The target is a TerB family tellurite resistance protein from Azospirillum.

Target sequence: MANIDDTPNTASNIGPNEDEAQAVAAGCALLATVEDADPGTVRERLRALLSAANLPPDTLDEAARAFDGHTRHIQDDPTAGEADAMGLLRQVKGDVNAAKRTMETCRDAADGNGGLSPAQAAMARKLCESLNLSPTQFGL

Starting nanobody, numbered sequentially along the chain: QVQLVETGGGLVQPGGSLRLSCTASGFTLEFGKTTWYRQAPGKQRELVAVIRPISGRTNYTDSVRGRFTISRDNTKNMVYLQMNSLKPEDTAVYYCNVNGGDSWGQGTQVTVSS

The predicted pose of the binder on its target:
Amino acid sequence: MANIDDTPNTASNIGPNEDEAQAVAAGCALLATVEDADPGTVRERLRALLSAANLPPDTLDEAARAFDGHTRHIQDDPTAGEADAMGLLRQVKGDVNAAKRTMETCRDAADGNGGLSPAQAAMARKLCESLNLSPTQFGL
Amino acid sequence: QVQLVETGGGLVQPGGSLRLSCTASGFTLEFGKTTWYRQAPGKQRELVAVIRPISGRTNYTDSVRGRFTISRDNTKNMVYLQMNSLKPEDTAVYYCNVNGGDSWGQGTQVTVSS
């Protein structure tokens, strides 16, 4: 996939890949904090998926830190934590290909041996709605 | 829905300083990307400074680097733009934005004139 934001931003050295990684981390945190989810397992799979996508080490570390921050925020204040994570997730909404990749990565990070739990599937449908994506595209 | 309020603008002489403030209702700024933009009369809105969520990593457009500092106070849910060594070309309405959203405040006017 070509990088849609090829024009340099003179105020930032951080391209769309970093914004997308932040959105993925937020979505993963939402899926990791539903009833009976295991945040540690989601975190490990997120790191593996981002590493396989050849993200720079700094971007990978920032995404892991973002996952941890959102997870704690949601656990401490579920209403505010969910809203803030959804807000960051929505930054990819304007690029349908980035939104689809984000949703695929979040689904795959949360998927255990046998698919998403009912609580995770319900949250995954909320993520799709927030990104204007059809859940059926992702097996939901 | 996110509502943004910018404050702290004013009239200053060249070489002076101002501190702008951005506050948000309905969002915790620690968990969002906050960007300051500015727009001079007859010109397009331009990016000035950015602070990343959680880590707080910052960056600046070249014309303000070394003179402006963006920062975040998570306790007060505020983002600041400290503007030092102001020049007439810094004259603009300054706006903050979160996560590249469509919500904009009224902005705050900064005028640098002798």

All structures and binding changes described here are computational predictions rather than experimental observations.

## Design 1: Phe31Tyr

Phe31Tyr, in the nanobody's CDR1, underperforms the starting design in silico. Phe31 lies against the target's Gly69, His70 and His73. Tyrosine, which adds a hydroxyl to the ring, keeps both histidines but trades Gly69 for Asp84. The nanobody also moves: its Arg52 gains contact with the target's Glu18, while its Arg57 loses a salt bridge to that residue. This lost charge pair may contribute to the result. The starting design remains the baseline.

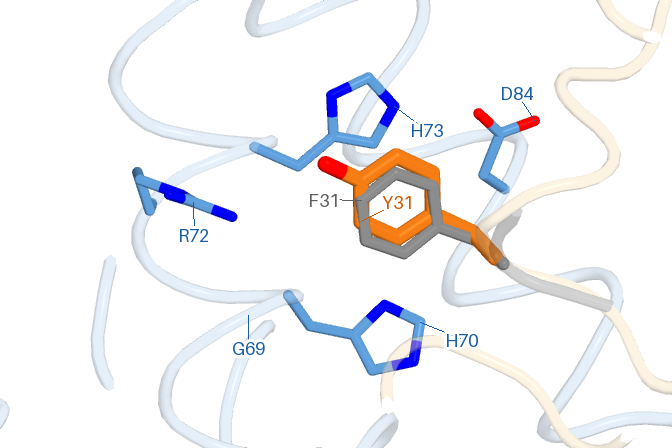
Phe31Tyr beside target Gly69, His70, Arg72, His73 and Asp84, with the old side chain gray, the new one orange and target residues blue. Throughout, dashed lines are the polar contacts of just the one model drawn; the text goes by what most predictions agree on, which may be fewer bonds.

## Design 2: Asn99Gly

With Asn99Gly in CDR3, predicted affinity decreases sharply. Asn99 hydrogen-bonds to the backbone of the target's Gly87 and rests against Leu88. Glycine has no side chain to do either job, and the model finds no reliable way to place this variant. Asn99 may therefore be an anchor, and it stays.

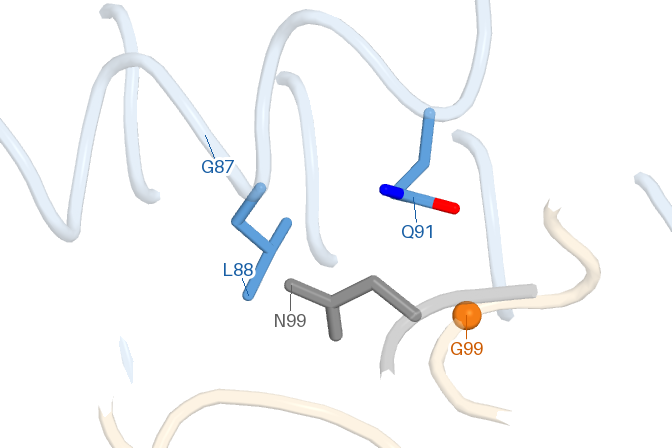
Asn99Gly with target Gly87, Leu88 and Gln91.

## Design 3: Gly100Asn

Gly100Asn, the next position along CDR3, outperforms the baseline in silico. Gly100 makes no lasting contact, whereas asparagine hydrogen-bonds to the target's Asp19 and lies against Gln91. An amide can donate a hydrogen bond to a carboxylate, so the edit appears to put an unused position to work. Elsewhere, the nanobody's Arg52 gains contact with target Glu18, and its Ile54 with target Gly69. This design becomes the baseline.

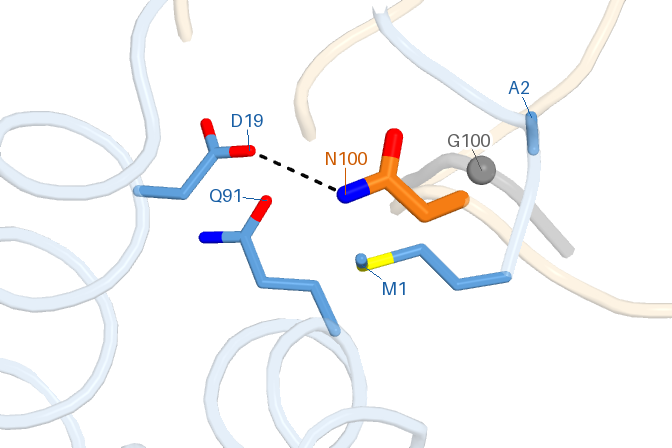
Gly100Asn with target Met1, Ala2, Asp19 and Gln91.

## Design 4: Asn99Gly beside Asn100

Asn99Gly, now made with Asn100 present, again brings a large decrease in predicted affinity. The edit removes the side chain that bonds to the target's Gly87 backbone and touches Gly87 and Leu88, and the resulting binding mode is uncertain. The neighboring asparagine apparently cannot stand in for it. The baseline is unchanged.

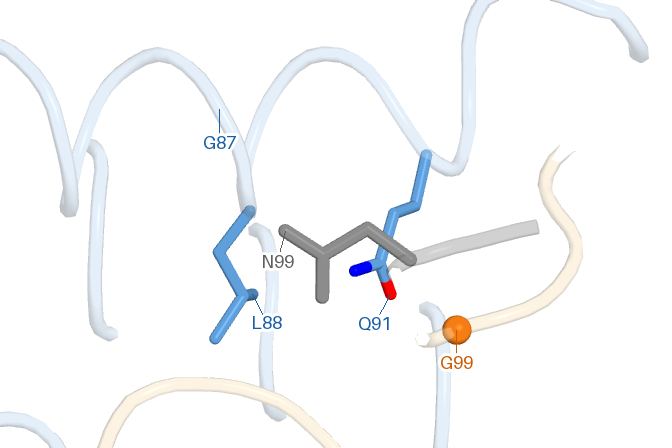
Asn99Gly shown against Gly87, Leu88 and Gln91 of the target.

## Design 5: Phe31Tyr/Val50Pro/Ile54Ala

Phe31Tyr/Val50Pro/Ile54Ala underperforms by a wide margin in silico. In the baseline, Phe31 covers the target's Gly69, His70 and His73, Ile54 in CDR2 sits on target Ala66 and Gly69, and Val50 has no persistent contact. No dependable complex emerges for the variant. Alanine offers less nonpolar surface than isoleucine, and proline could distort the strand leading into CDR2, but the effects cannot be separated. None of these edits is kept.

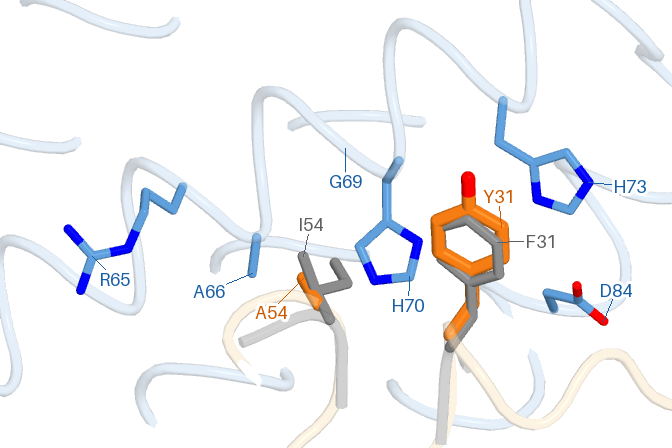
Phe31Tyr and Ile54Ala with target Arg65, Ala66, Gly69, His70, His73 and Asp84.

## Design 6: Thr28Asn/Arg57Ser/Asn100Gly

Predicted affinity decreases steeply for Thr28Asn/Arg57Ser/Asn100Gly. All three original residues engage acidic groups on the target. Thr28 hydrogen-bonds to Asp84 through both backbone and side chain, Arg57 now forms salt bridges with Asp58 and Glu62, and Asn100 bonds to Asp19. Serine lacks arginine's charge and reach, and glycine undoes the edit from design 3. The variant's position on the target is unresolved, plausibly because several polar contacts are disturbed together. The baseline stands.

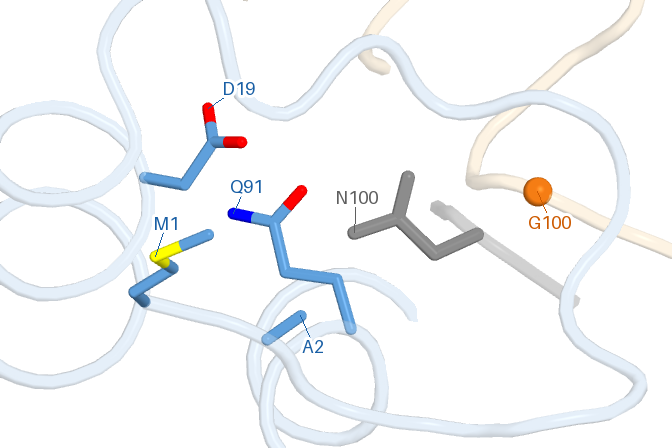
Asn100Gly with target Met1, Ala2, Asp19 and Gln91.

## Design 7: Thr28Asn/Arg57Lys/Asn100Gly

In silico, Thr28Asn/Arg57Lys/Asn100Gly also greatly underperforms the baseline. Lys57 keeps the salt bridge to the target's Asp58 and still touches Glu62, but no longer pairs with its charge. Asn28 only grazes target Asp84, and Gly100 gives up Asp19 and Gln91. As the nanobody shifts, its Ile54 reaches target His70, while its Phe27 leaves Asp84 and its Asn99 loses close packing with Gly87. Keeping a positive charge at position 57 is not enough to rescue this combination, which is dropped.

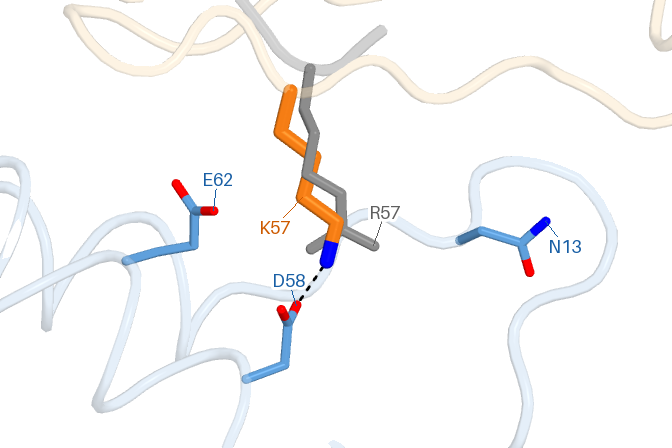
Arg57Lys with target Asn13, Asp58 and Glu62.

## Design 8: Asn99Ile

Asn99Ile produces a large decrease in predicted affinity. Isoleucine might seem a good partner for the target's Leu88, but its branched, nonpolar side chain cannot reproduce the hydrogen bond to the Gly87 backbone. The model cannot settle on a binding mode. Together with the glycine results, this suggests that simply filling the space is insufficient, and Asn99 is retained.

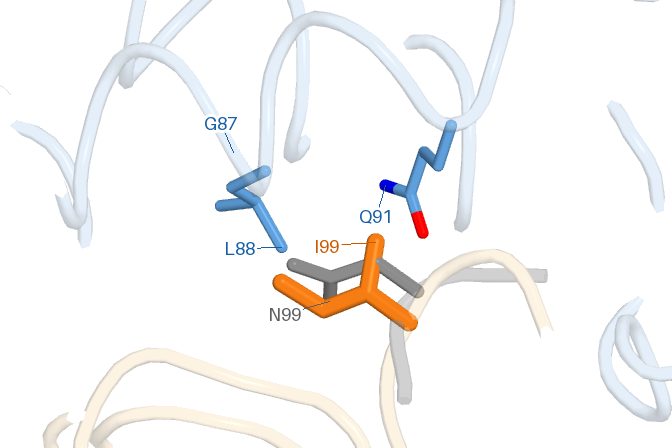
Asn99Ile with target Gly87, Leu88 and Gln91.

## Design 9: Thr28Asn/Ile54Ser/Asn99Phe

The combination Thr28Asn/Ile54Ser/Asn99Phe heavily underperforms in silico. It alters the residue bonded to the target's Asp84, puts a small polar group where isoleucine covered Ala66 and Gly69, and replaces the amide at Gly87 with a bulky ring. The new contacts cannot be read with any confidence. Losing Asn99 could be enough, given the earlier single edits, although the other changes may contribute. The baseline holds.

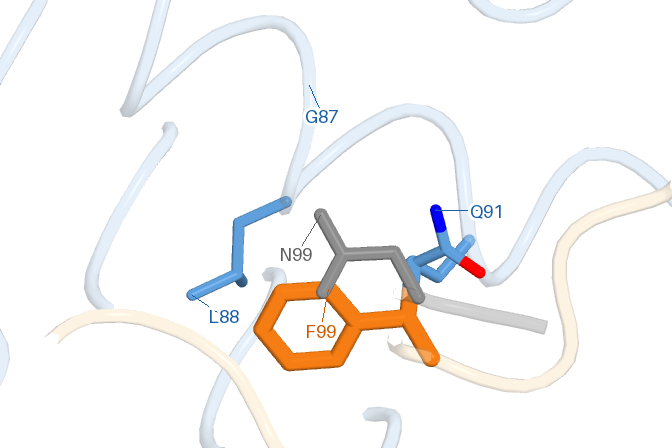
Asn99Phe with target Gly87, Leu88 and Gln91.

## Design 10: Asn99Asp

For Asn99Asp, predicted affinity decreases strongly, and the variant has no trustworthy placement. Aspartate is nearly the same shape as asparagine, but it is negatively charged and normally cannot donate a side-chain hydrogen bond. If Asn99 donates to the backbone carbonyl of the target's Gly87, that would explain why glycine, isoleucine and aspartate all fall short. The asparagine stays.

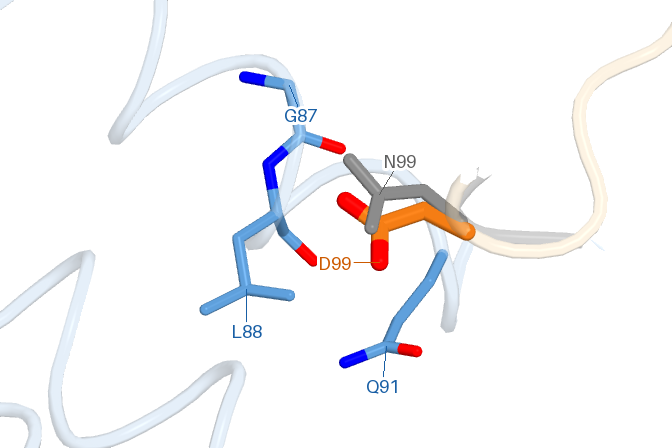
Asn99Asp, laid onto the earlier design's pose, with target Gly87, Leu88 and Gln91.

## Design 11: Phe31Tyr with Asn100

Phe31Tyr, made on the baseline carrying Asn100, increases predicted affinity. This time tyrosine keeps the target's Gly69, His70 and His73 while adding Asp84, and its backbone hydrogen-bonds to His70. The nanobody's Ile54 does lose contact with target Ala66.

The same edit underperformed in design 1, where the nanobody moved. Asn100 may steady the complex enough for tyrosine to add contacts without giving up those of phenylalanine. An edit's value can thus depend on the rest of the sequence. Tyr31 joins Asn100 in the baseline.

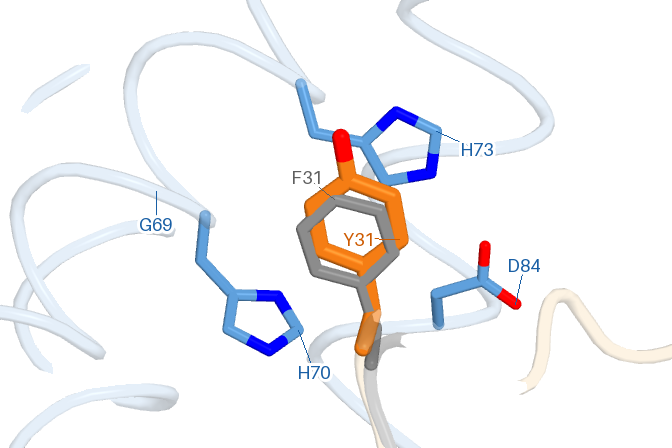
Phe31Tyr with target Gly69, His70, His73 and Asp84.

## Design 12: Pro53Ser/Ile54Ser/Asn99Phe

A large decrease in predicted affinity follows Pro53Ser/Ile54Ser/Asn99Phe. The serines replace nonpolar CDR2 residues that touch the target's Leu88 and Gly69, while phenylalanine again removes the amide that bonds to Gly87. No convincing arrangement is found for the complex. The result fits the sensitivity of position 99 but says little about either serine alone. All three edits are discarded.

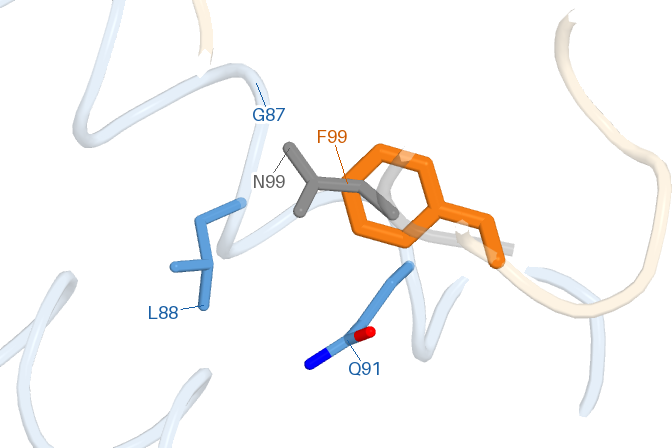
Asn99Phe shown against Gly87, Leu88 and Gln91 of the target.

## Design 13: Gly32Ala

Gly32Ala, in CDR1, underperforms the baseline in silico. Both glycine and alanine only brush the target's Leu88, so the added methyl gains little locally. The nanobody shifts, however. Its Leu47 and Ile54 pick up target Ile14 and Ala66, but Phe27 loses target Asp84, Tyr31 loses its backbone bond to His70, and Arg52 no longer lies against Glu18. Alanine may restrict the loop's shape in a way that suits this baseline poorly. Gly32 is kept.

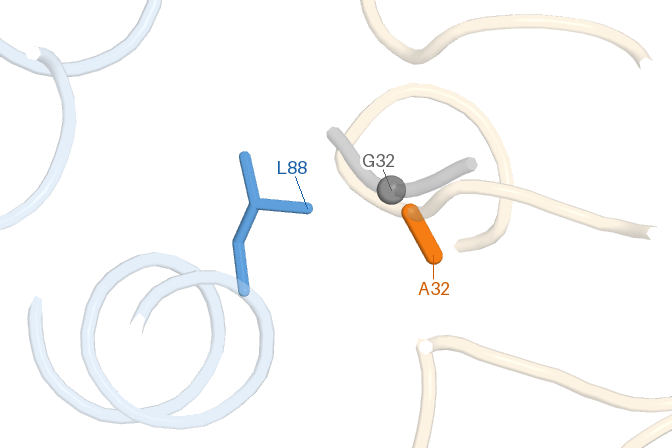
Gly32Ala with target Leu88.

## Design 14: Gly32Ala/Pro53Gly/Asp102Pro

With Gly32Ala/Pro53Gly/Asp102Pro, predicted affinity increases. None of the new residues makes sustained contact with the target: positions 32 and 53 let go of Leu88, and position 102 in CDR3 was already free. The nanobody repositions so that its Lys33 lies against target Asp19 and its Arg57 forms a salt bridge with target Glu18. Meanwhile, Phe27 loses target Asp84, and the backbone bonds from Thr28 to Asp84 and from Tyr31 to His70 are absent.

These trades do not clearly explain the gain. Glycine loosens a backbone and proline stiffens it, so altered loop shapes may be responsible, and removing Asp102 might reduce repulsion from an acidic surface. Gly32Ala underperformed alone and the other edits are not tested singly, so the credit belongs to the combination. All three enter the baseline.

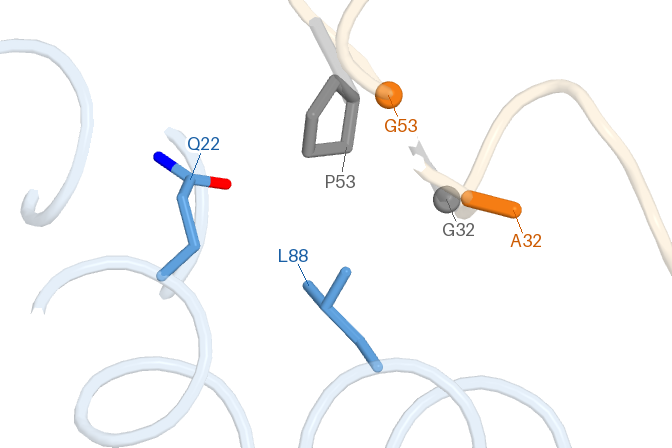
Pro53Gly and Gly32Ala with target Gln22 and Leu88.

## Design 15: Ser55Tyr

Ser55Tyr, in CDR2, markedly underperforms the baseline in silico. Ser55 hydrogen-bonds to the target's Glu62. Tyrosine also carries a hydroxyl, but at the far end of a large ring, probably too far out to make the same bond without crowding the surface. Its actual contacts are unclear because the modelled complex is unreliable. Ser55 remains.

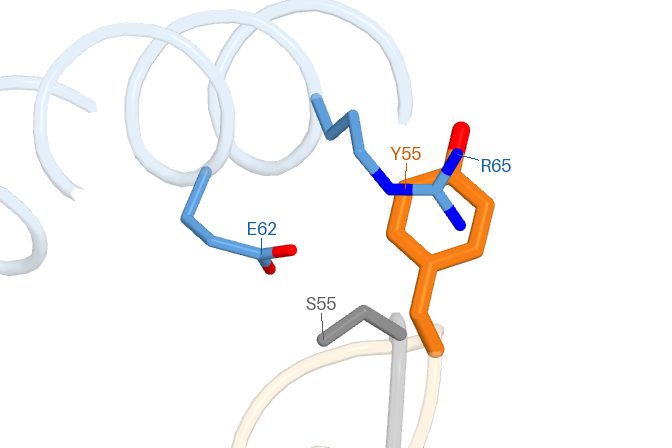
Ser55Tyr, laid onto the earlier design's pose, with target Glu62 and Arg65.

## Design 16: Arg52His

Arg52His, also in CDR2, decreases predicted affinity considerably. Arg52 lies against the target's Glu18 and forms salt bridges with both Glu18 and Asp19. Histidine still touches Glu18 but makes neither bridge. It is shorter and mostly uncharged at neutral pH, which suggests that this site needs charge and reach as well as contact. The edit is not carried forward.

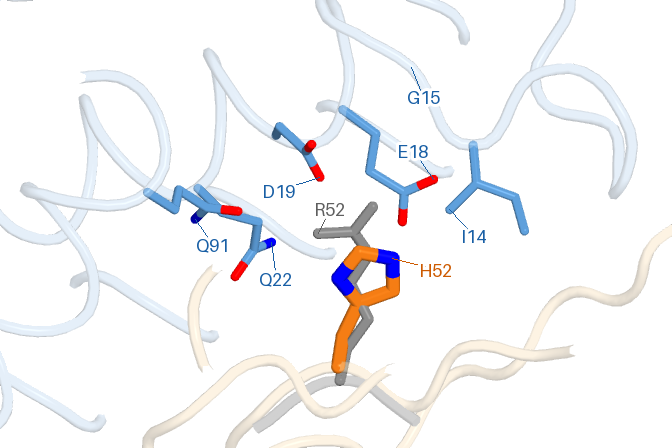
Arg52His with target Ile14, Gly15, Glu18, Asp19, Gln22 and Gln91.

## What the predictions favor

Design 14 is the best overall. It carries Phe31Tyr/Gly32Ala/Pro53Gly/Gly100Asn/Asp102Pro, has a confidently modelled interface and far outperforms the starting nanobody in silico.

Final sequence: QVQLVETGGGLVQPGGSLRLSCTASGFTLEYAKTTWYRQAPGKQRELVAVIRGISGRTNYTDSVRGRFTISRDNTKNMVYLQMNSLKPEDTAVYYCNVNNGPSWGQGTQVTVSS

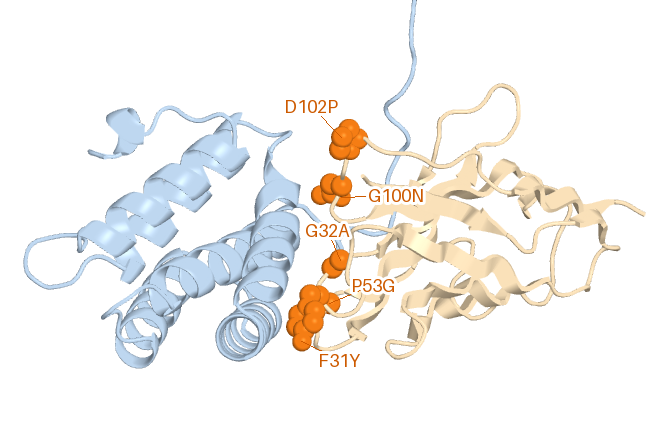
The whole final complex, with the target pale blue, the nanobody pale orange and side chains that differ from the start as orange spheres.

The predictions favor positive charges and hydrogen-bond donors facing this target's acidic helices. The nanobody's Lys33, Arg52 and Arg57 pair with the target's Glu18 and Asp19 patch, with the most direct evidence for arginine at 52. Small hydroxyl-bearing residues serve the other acids: Ser55 at target Glu62 and Thr28 at target Asp84, although Thr28 is only ever changed in combinations.

In CDR3, the predictions favor two asparagines. Asn99 bonds to the target's Gly87 backbone beside Leu88, and Asn100 links target Asp19 with Gln91. Packing comes from the nanobody's Tyr31, against target His70, His73 and Asp84, and from its Ile54, over target Ala66, Gly69 and His70. Tyrosine is favored at 31 only with Asn100 present, and Ala32 only alongside Gly53 and Pro102.

The changes to avoid, according to the model, are replacing Asn99 even with the similarly shaped aspartate, giving up the charge and reach of Arg52, putting a bulky ring at position 55, and disrupting several polar contacts at once.